# Designing a minibinder against a streptococcal MurR/RpiR regulator

The target was a MurR/RpiR family transcriptional regulator from Streptococcus.

Target sequence: MKFWERVIINEHTLTDLEDSLVEYIENNKDEVSNQKITILAKHFFTVPNTISRLCHKLGYEGFVDLKSHLKQELELSNTLQTNALADYIYETINLIEKERLKKCVSLFQTSKAVTFFAVGQTGELTKIAVNNFYAFDTKFNFLEYPNTVSRKIELAKKEIFFFVSLSGETKEIIKLAEQAKFNNQIVISLTELSKNTLSKISDISLYCCIKNEKVNGYNVTDKTPLMIVLNQLFHTYLAMQNLI

Starting binder sequence: SKPIIPVMKAQAELLAKMLERNIAKGGKDEDLQDEISQFLQPFIAFIEENGYDELADKVKELYQAFKNGDSDGTEKLINEVLAMIDELEAEANQ

Here is the predicted structure of the unmutated complex.
């Protein structure tokens, strides 16, 4: 898992100092991979223990482990592969945190309803995924129209709103997510792996890796990674219901 | 050898974020307050070591306002610090 991917996944747990540290490390990987922990700590007017705690938050065993991974990441960036499509499918599978999926399912079990919303082709794929959940519990639903979702939010009590937006910047979805948060409902999101507005608002943020592609202005982005995450979530639901 | 003024600017902006969050929490987050204090002392020393005595004195005033729980004074002084750094940057023909 790349350094920046670890940062995005853990963004909700980072302090202001840790945010500055991770931006510095990302922009200075070569320098950081070759320096002592005390030099980095001095640069941020802090102590080595602060950096060690950050390393552990990101899933490293310590600063030495972080440096080793940064060196590997720099080497891999110089060896561009010829099968880019398969790479972000593999990256999506590696991003899936089983504990985060279990947290989502635990919330599903105690909620009165789980309402999914997405637009366009993403909406069509999301509907397919919701049909799996609906077959086992009719509290899982997909609503077609933003005004219908808005009305559902207004009346909601102890409900989940699950938004799917690959960019995480779809204005209608952000507006609905903010409305749901204002009404004290739980927001879960699925977006591409990026720092985006929707994931920042969300109580739980799920991610996939995609590569945006256009041919003659037509969006041909492969959305298979989105379905991988939703299918893994469904399988987690079945396992926690003791159905598999 | 990194340029000093860009480093001071980035670190002053980080300090401003920490102070803003401390004010939003009503000064009740003791871990954040300890982190701000731990940051300020070596930051002042760094500024002095690099010969920016007037800026260092302003950050010392800021530290005193912070220790006294003076939120309005703290907000005013951090903005003055940022403005002084912007002036230094402009003089360096950035």
């Amino acid at each position: 898992m790349k350094f920046w991917e670890r940062v995005i996944i853990n963004e909700h747990t980072l302090t202001d100092l840790e945010d500055s540290l991770v931006e510095y490390i990302e922009n200075n990987k070569d320098e950081v991979s070759n320096q002592k922990i005390t030099i980095l700590a001095k640069h941020f007017f802090t102590v080595p223990n602060t950096i060690s705690r950050l390393c552990h938050k990101l899933g490293y065993e310590g600063f030495v482990d972080l440096k080793s991974h940064l060196k590997q990441e720099l080497e891999l960036s110089n060896t561009l592969q010829t099968n880019a499509l398969a790479d972000y499918i593999y990256e999506t599978i590696n991003l899936i945190e089983k504990e985060r999926l279990k947290k989502c399912v635990s919330l599903f079990q105690t909620s009165k309803a789980v309402t999914f919303f997405a637009v366009g082709q993403t909406g069509e794929l999301t509907k397919i995924a919701v049909n799996n959940f609906y077959a086992f519990d009719t509290k899982f639903n997909f609503l077609e129209y933003p005004n219908t979702v808005s009305r559902k939010i207004e009346l909601a009590k102890k409900e989940i709103f699950f938004f799917v937006s690959l960019s995480g910047e779809t204005k209608e979805i952000i507006k609905l997510a903010e409305q749901a948060k204002f009404n004290n409902q739980i927001v879960i999101s699925l977006t591409e792996l990026s720092k985006n507005t929707l994931s920042k608002i969300s109580d739980i943020s799920l991610y996939c890796c995609i590569k945006n592609e256009k041919v003659n202005g037509y969006n041909v982005t492969d959305k298979t990674p989105l379905m991988i995450v939703l299918n893994q979530l469904f399988h987690t639901y079945l396992a926690m219901q003791n159905l598999i | 050898s990194k340029p000093i003024i860009p480093v001071m600017k980035a670190q002053a902006e980080l300090l401003a974020k920490m102070l803003e969050r401390n004010i939003a929490k009503g000064g009740k987050d003791e871990d954040l307050q300890d982190e701000i204090s731990q940051f300020l002392q070596p930051f002042i020393a760094f500024i002095e070591e690099n010969g920016y005595d007037e800026l260092a004195d302003k950050v010392k005033e800021l530290y005193q306002a912070f220790k006294n729980g003076d939120s309005d004074g703290t907000e005013k002084l951090i903005n003055e610090v940022l403005a002084m750094i912007d002036e230094l940057e402009a003089e360096a023909n950035q």

All structures and effects described here came from computation, and none was measured in an experiment.

1. Serine in place of the binder's Pro6 made no appreciable difference in silico. Neither residue held a steady contact with the target, and the starting design remained the current lead.

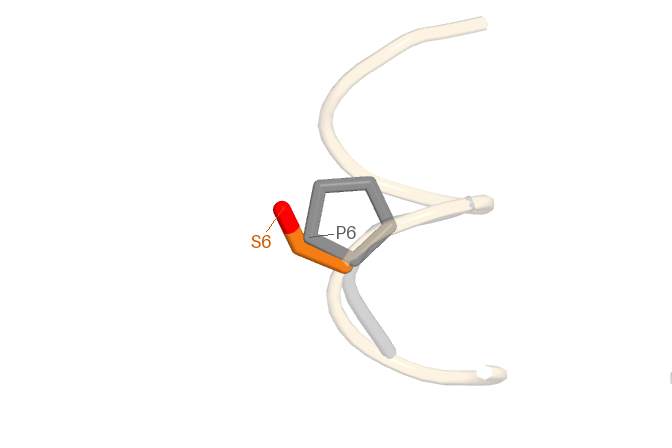
Serine in place of Pro6, with the old side chain gray and the new one orange; target residues, blue in the close-ups, are too distant to appear here. Only one of the repeated predictions is pictured each time, with dashes for its possible hydrogen bonds; the description keeps to bonds found in a majority of the models.

2. Methionine in place of Pro42, in the binder's second helix, was predicted to strengthen binding. Both residues lay against the target's Phe45, but the pose shifted. Binder Val7 and Ala10 reached target Tyr24, and Ala10 also met Phe44, while binder Glu35 left target Leu17. The added aromatic contacts may explain the gain. This variant became the current lead.

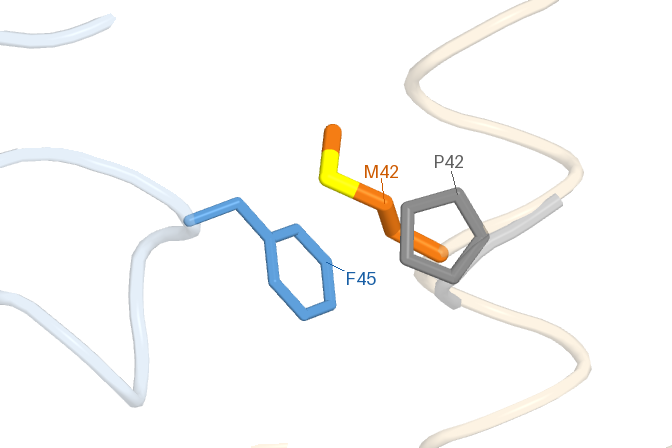
Methionine in place of Pro42 beside target Phe45, with the old binder laid onto the new pose.

3. A variant with arginine in place of Lys17, glycine in place of Met42 and methionine in place of Phe43 outperformed the current lead in silico. Arg17 hydrogen-bonded to target Ser20, whereas the lysine had touched Asp16 and paired with Glu23. Gly42 only grazed target Phe45, but Met43 now rested against it. The pose moved again, restoring binder Lys2's contacts with target Tyr24 and Asn28 while undoing the previous gains at binder positions 7 and 10. No swap could be credited alone, and all three were carried forward.

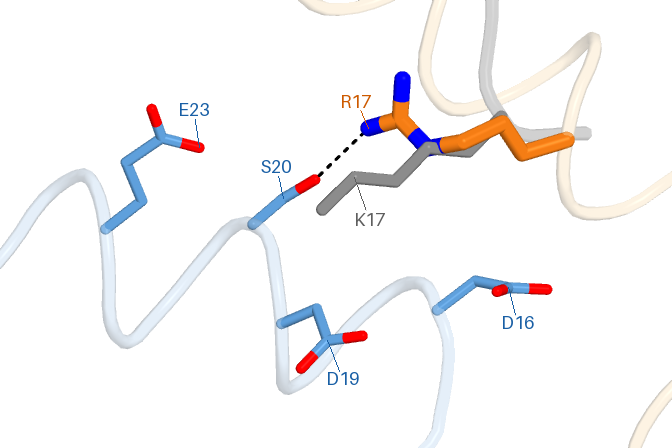
Arginine in place of Lys17, with target Asp16, Asp19, Ser20 and Glu23.

4. Methionine in place of Gln11 and arginine in place of Met18 were predicted to weaken binding greatly, and the binder could not be placed reliably. Gln11 had hydrogen-bonded to the backbone of target His43 and touched Phe44 and Phe45. Methionine cannot replace that bond, a plausible cost, though Arg18 may also have contributed.

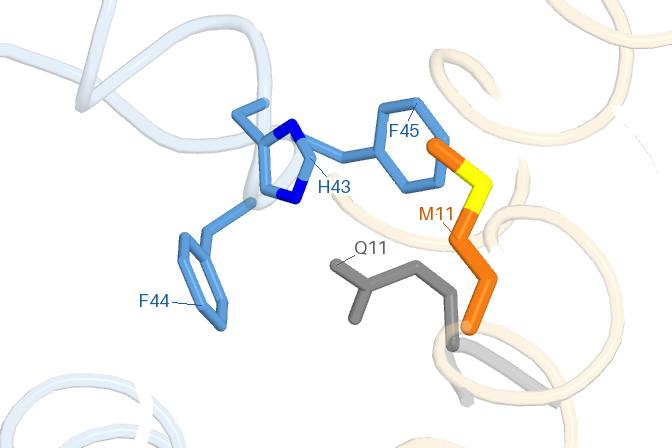
Methionine in place of Gln11 near target His43, Phe44 and Phe45, with the variant laid onto the earlier pose.

5. With leucine in place of Glu35 and alanine in place of Met43, the variant underperformed badly in silico and had no dependable docking position. Glu35 had leaned on target Leu17, and Met43 on Phe45. Alanine may have been too short to cover that ring, but the swaps were not separated.

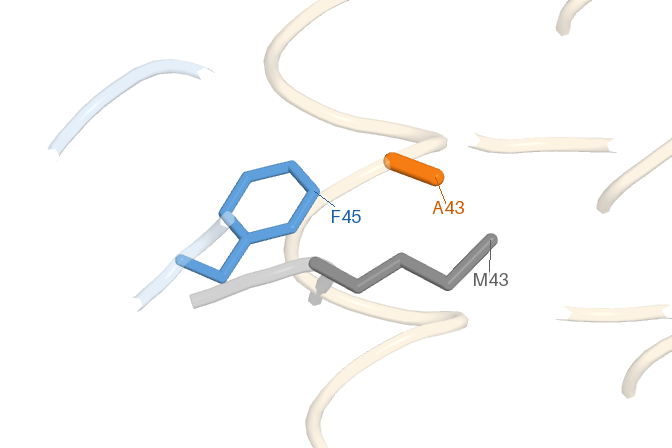
Alanine in place of Met43, beside target Phe45.

6. Phenylalanine in place of Leu14, in the binder's first helix, was predicted to weaken binding sharply. The ring touched the same target residues as leucine: Asp16, Leu17 and Ser20. However, the pose shifted, and binder Lys2 lost target Tyr24, Asn28 and Glu31. New contacts from binder Pro3, Val7 and Ala10 apparently did not compensate.

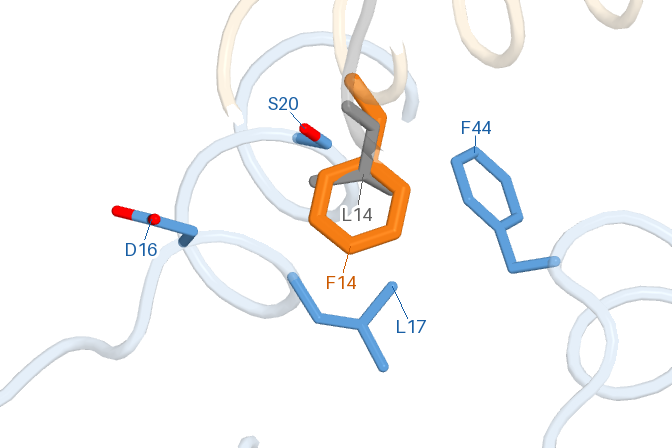
Phenylalanine in place of Leu14, with target Asp16, Leu17, Ser20 and Phe44.

7. Alanine in place of Leu14 also underperformed by a wide margin in silico. Leucine's side-chain contacts gave way to a backbone hydrogen bond with target Ser20. The binder shifted, bringing its Val7 and Ala10 onto target Tyr24 but again detaching its Lys2. In this setting, leucine seemed to fill a space that alanine could not.

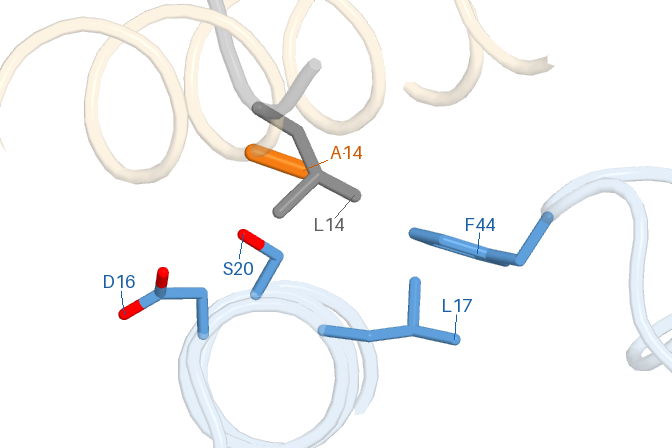
Alanine in place of Leu14, with target Asp16, Leu17, Ser20 and Phe44.

8. Tyrosine in place of Ala10 brought a large predicted weakening of binding. Where alanine had no steady contact, tyrosine hydrogen-bonded to target Ser20 and lay against Phe44. Binder Lys2 lost its contacts once more, suggesting that the ring fitted only at a cost elsewhere.

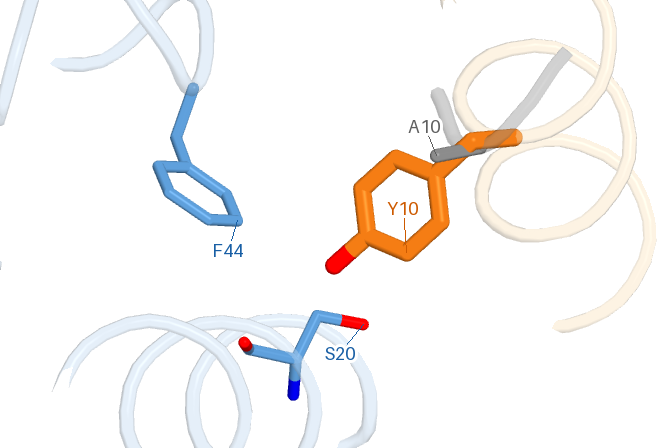
Tyrosine in place of Ala10, with target Ser20 and Phe44.

9. Together, tyrosine in place of Ala10, lysine in place of Glu13 and alanine in place of Leu14 outperformed the current lead in silico. In a shifted pose, Tyr10 nestled against target Glu23, Tyr24 and Phe44 and hydrogen-bonded to Asn27. Ala14 touched target Leu17, and the backbones of both residues bonded to target Ser20. Binder Lys2 came away, but Val7, Arg17 and Met18 gained contacts with target Tyr24, Asp19 and Asp16, respectively.

Two of these swaps had been costly alone. Positions 10 and 14 lie one helical turn apart, so the smaller alanine may have let the helix settle and seat the tyrosine. Lys13 only brushed target Ser20 and Glu23, but its positive charge may also have helped near that acidic residue. All three swaps were kept.

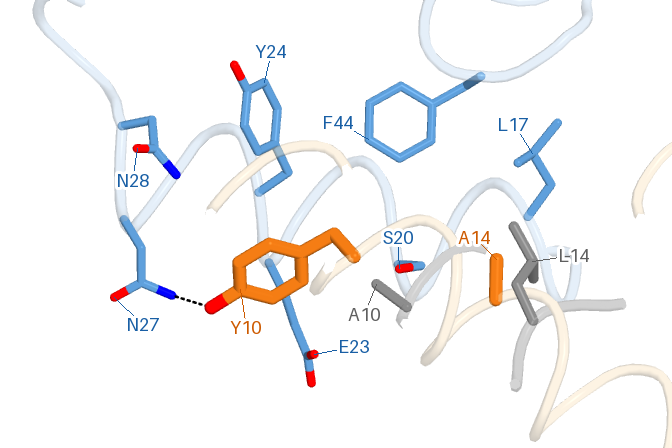
Alanine in place of Leu14 and tyrosine in place of Ala10, with target Leu17, Ser20, Glu23, Tyr24, Asn27 and Phe44.

10. Serine in place of Pro6, tryptophan in place of Tyr10 and arginine in place of Met18 underperformed severely in silico, leaving the binder's position uncertain. Tryptophan may have been too large for tyrosine's site, and it lacks the hydroxyl suited to target Asn27. Arg18, replacing a methionine that touched target Asp16, was another possible cause.

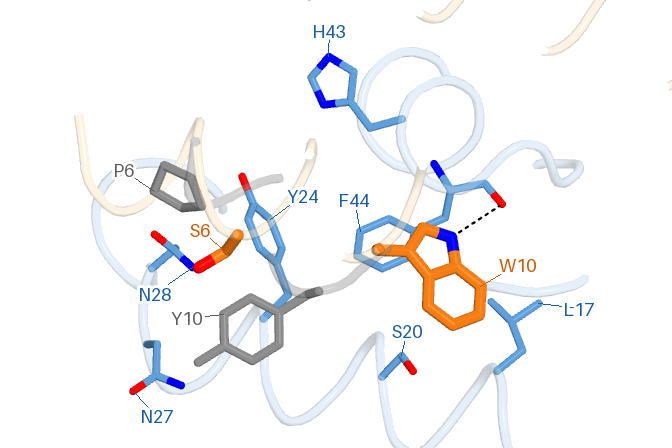
Tryptophan in place of Tyr10 and serine in place of Pro6, with target Ser20, Tyr24, Asn27, Asn28 and Phe44.

11. Serine in place of Pro6 and isoleucine in place of Val7 were predicted to strengthen binding. Proline had only skimmed target Tyr24 and Asn28, whereas serine hydrogen-bonded to Asn28. Ile7 kept valine's contacts with target Tyr24 and His43 using a larger nonpolar side chain, though binder Phe46 lost touch with His43. Serine had been neutral in variant 1, so the gain may have depended on the newer pose, on isoleucine or on both. This variant became the current lead.

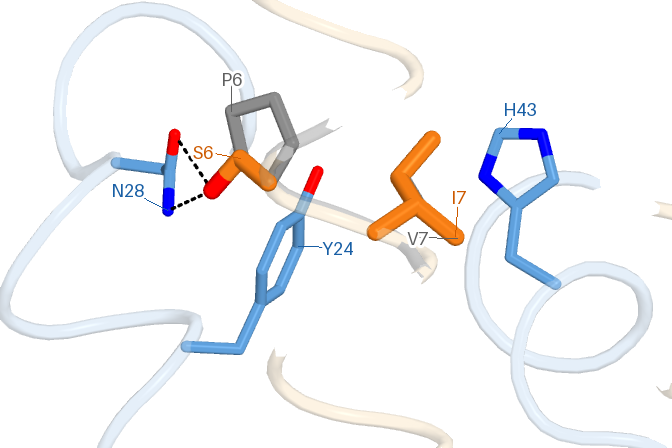
Isoleucine in place of Val7 and serine in place of Pro6, with target Tyr24, Asn28 and His43.

12. The variant with phenylalanine in place of Tyr10, histidine in place of Arg21 and leucine in place of Met43 underperformed in silico. Phe10 occupied the same site but lost the hydrogen bond to target Asn27. His21 formed a hydrogen bond with target Asp16 instead of a salt bridge, and Leu43 still met target Phe45. The two polar changes were the likelier costs, although neither was isolated.

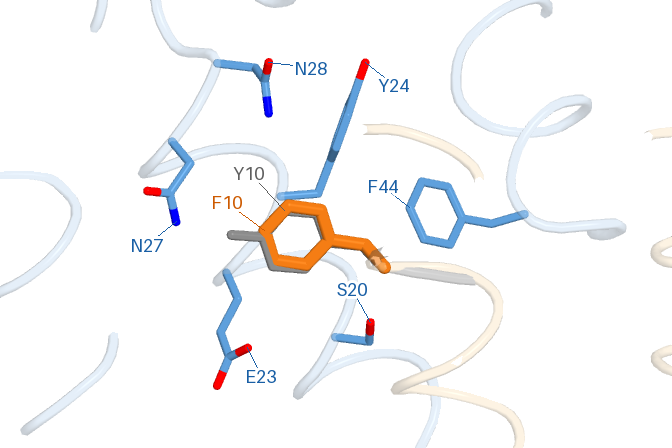
Phenylalanine in place of Tyr10, with target Ser20, Glu23, Tyr24, Asn27 and Phe44.

13. Arginine in place of Lys13, tyrosine in place of Arg17 and phenylalanine in place of Arg21 were predicted to weaken binding drastically, and no trustworthy complex emerged. In the current lead, Lys13 formed a salt bridge with target Glu23, Arg17 with Asp19 and Glu23, and Arg21 with Asp16. Replacing the arginines with uncharged rings probably left this acidic patch short of partners.

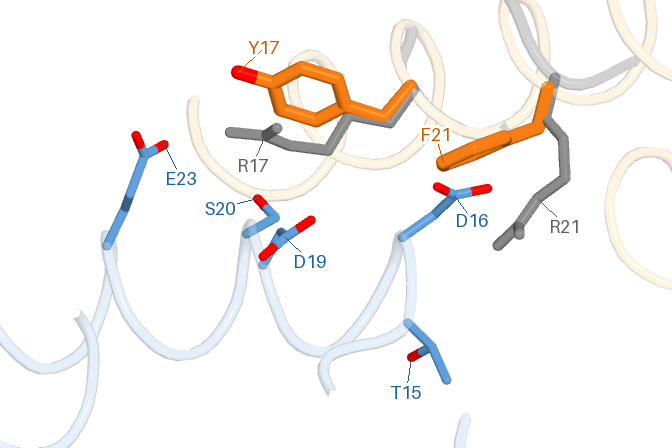
Tyrosine in place of Arg17 and phenylalanine in place of Arg21 near target Asp16, Asp19 and Glu23, with the variant laid onto the earlier pose.

14. Arginine in place of Met18, methionine in place of Arg21 and phenylalanine in place of Met43 underperformed heavily in silico, with no reliable placement. The swaps removed the charge facing target Asp16, put a charge where Met18 had touched nonpolar target Leu17, and changed a partner of target Phe45. Every variant containing Arg18 had fared this way, though always alongside other swaps.

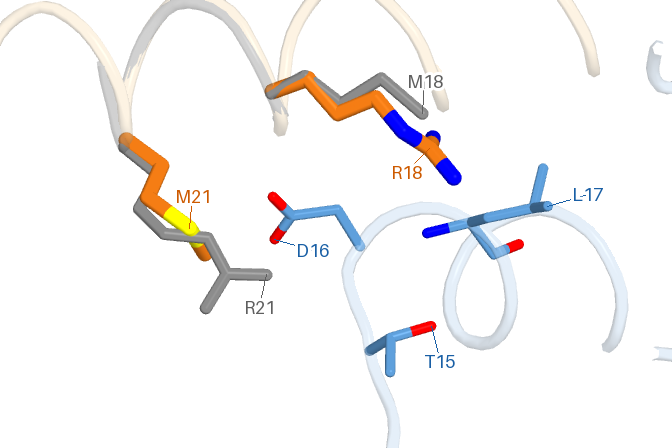
Arginine in place of Met18 and methionine in place of Arg21 near target Asp16 and Leu17, with the variant laid onto the earlier pose.

15. Predicted binding weakened greatly with isoleucine in place of Arg17 and tryptophan in place of Phe46. Ile17 still touched target Asp16 but could not form salt bridges with Asp19 and Glu23, and binder Ala14 lost target Leu17. Trp46 kept target Phe45 and added His43. The lost charge seemed the likelier cause, even though Arg17 had sat near the like-charged target Lys195.

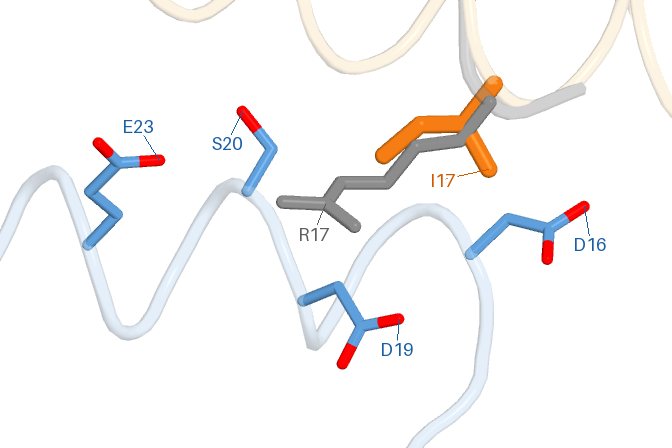
Isoleucine in place of Arg17, with target Asp16, Asp19, Ser20 and Glu23.

16. A variant carrying phenylalanine in place of Ile7, tyrosine in place of Arg17 and leucine in place of Met18 underperformed markedly in silico and could not be docked with confidence. It too gave up Arg17's salt bridges. Crowding by Phe7 near target Tyr24 and His43, or a poorer fit of Leu18 against target Leu17, may have added to the loss.

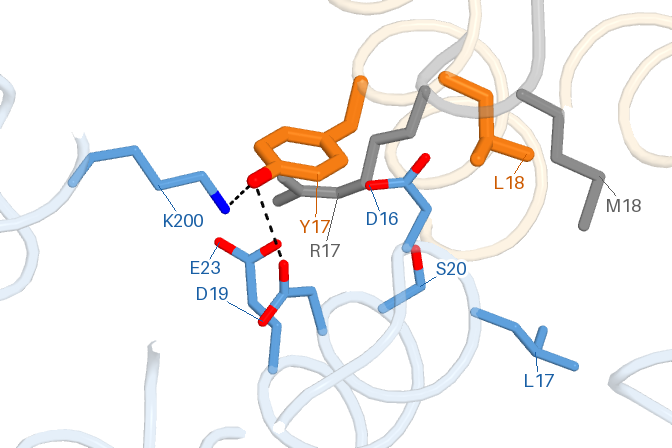
Tyrosine in place of Arg17 and leucine in place of Met18, with target Asp16, Leu17, Asp19, Ser20 and Glu23.

17. Tyrosine in place of Ala14 was predicted to weaken binding substantially. It touched target Asp16 and Leu17, but the backbone hydrogen bond to Ser20 disappeared. Binder Arg17, Met18 and Phe39 also lost contacts with target Asp19, Asp16 and Leu17, respectively. The ring probably propped the surfaces apart, consistent with the result for phenylalanine here.

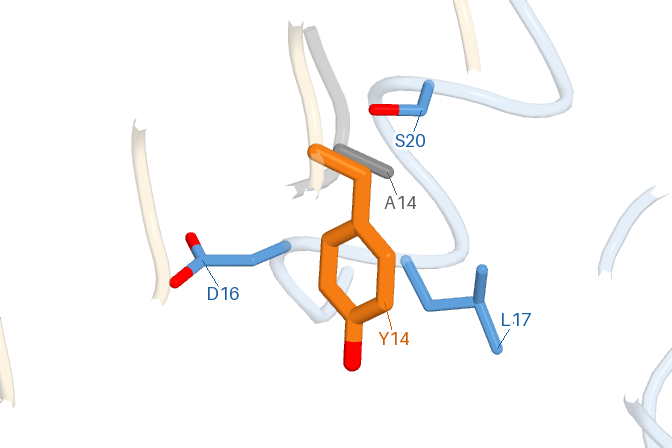
Tyrosine in place of Ala14, with target Asp16, Leu17 and Ser20.

18. With alanine in place of Ser6, methionine in place of Ile7 and lysine in place of Met43, the variant underperformed steeply in silico, and its placement was unresolved. Alanine removed the hydroxyl that bonded to target Asn28, methionine altered the shape facing target Tyr24 and His43, and lysine put a charge where target Phe45 had had a nonpolar partner. Any of these could have been responsible.

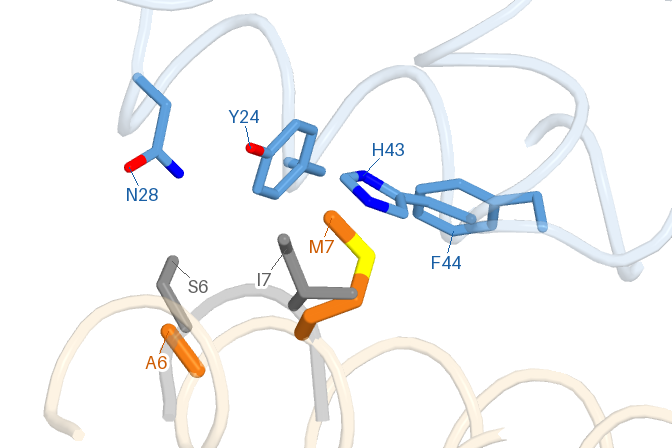
Methionine in place of Ile7 and alanine in place of Ser6, with target Tyr24, Asn28, His43 and Phe44.

Variant 11 was the best design overall. It far outperformed the starting design in silico, and its interface was predicted with confidence.

Final binder sequence: SKPIISIMKYQAKALARMLERNIAKGGKDEDLQDEISQFLQGMIAFIEENGYDELADKVKELYQAFKNGDSDGTEKLINEVLAMIDELEAEANQ

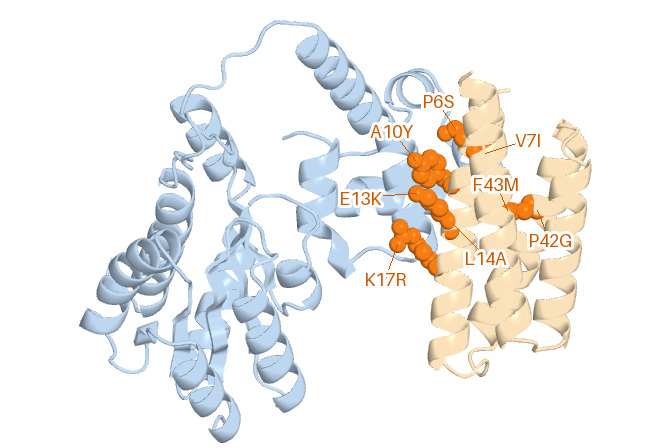
The final complex, with the target pale blue, the binder pale orange and side chains that differ from the start shown as orange spheres.

Against this target, the predictions favor a first helix with three kinds of contact. Positive side chains at binder positions 13, 17 and 21 face the target's acidic Asp16, Asp19 and Glu23. Hydrogen bonds run from binder Ser6, Tyr10 and Gln11 to target Asn28, Asn27 and the His43 backbone, respectively. Nonpolar surface comes from binder Ile7 against target Tyr24 and His43, the Tyr10 ring against target Tyr24 and Phe44, and Ala14 and Met18 against target Leu17. From the second helix, the hydrophobic Phe39, Met43 and Phe46 cover target Phe45.

The predictions favor tyrosine at binder position 10 as a set with lysine at 13 and alanine at 14, since neither the tyrosine nor the alanine helped alone. They argue most directly against aromatic rings at position 14. On the less certain evidence of combined swaps, they also disfavor removing the positive charge at 17 or 21, placing arginine at 18, replacing Tyr10 or Gln11, and putting a very small or charged side chain at 43.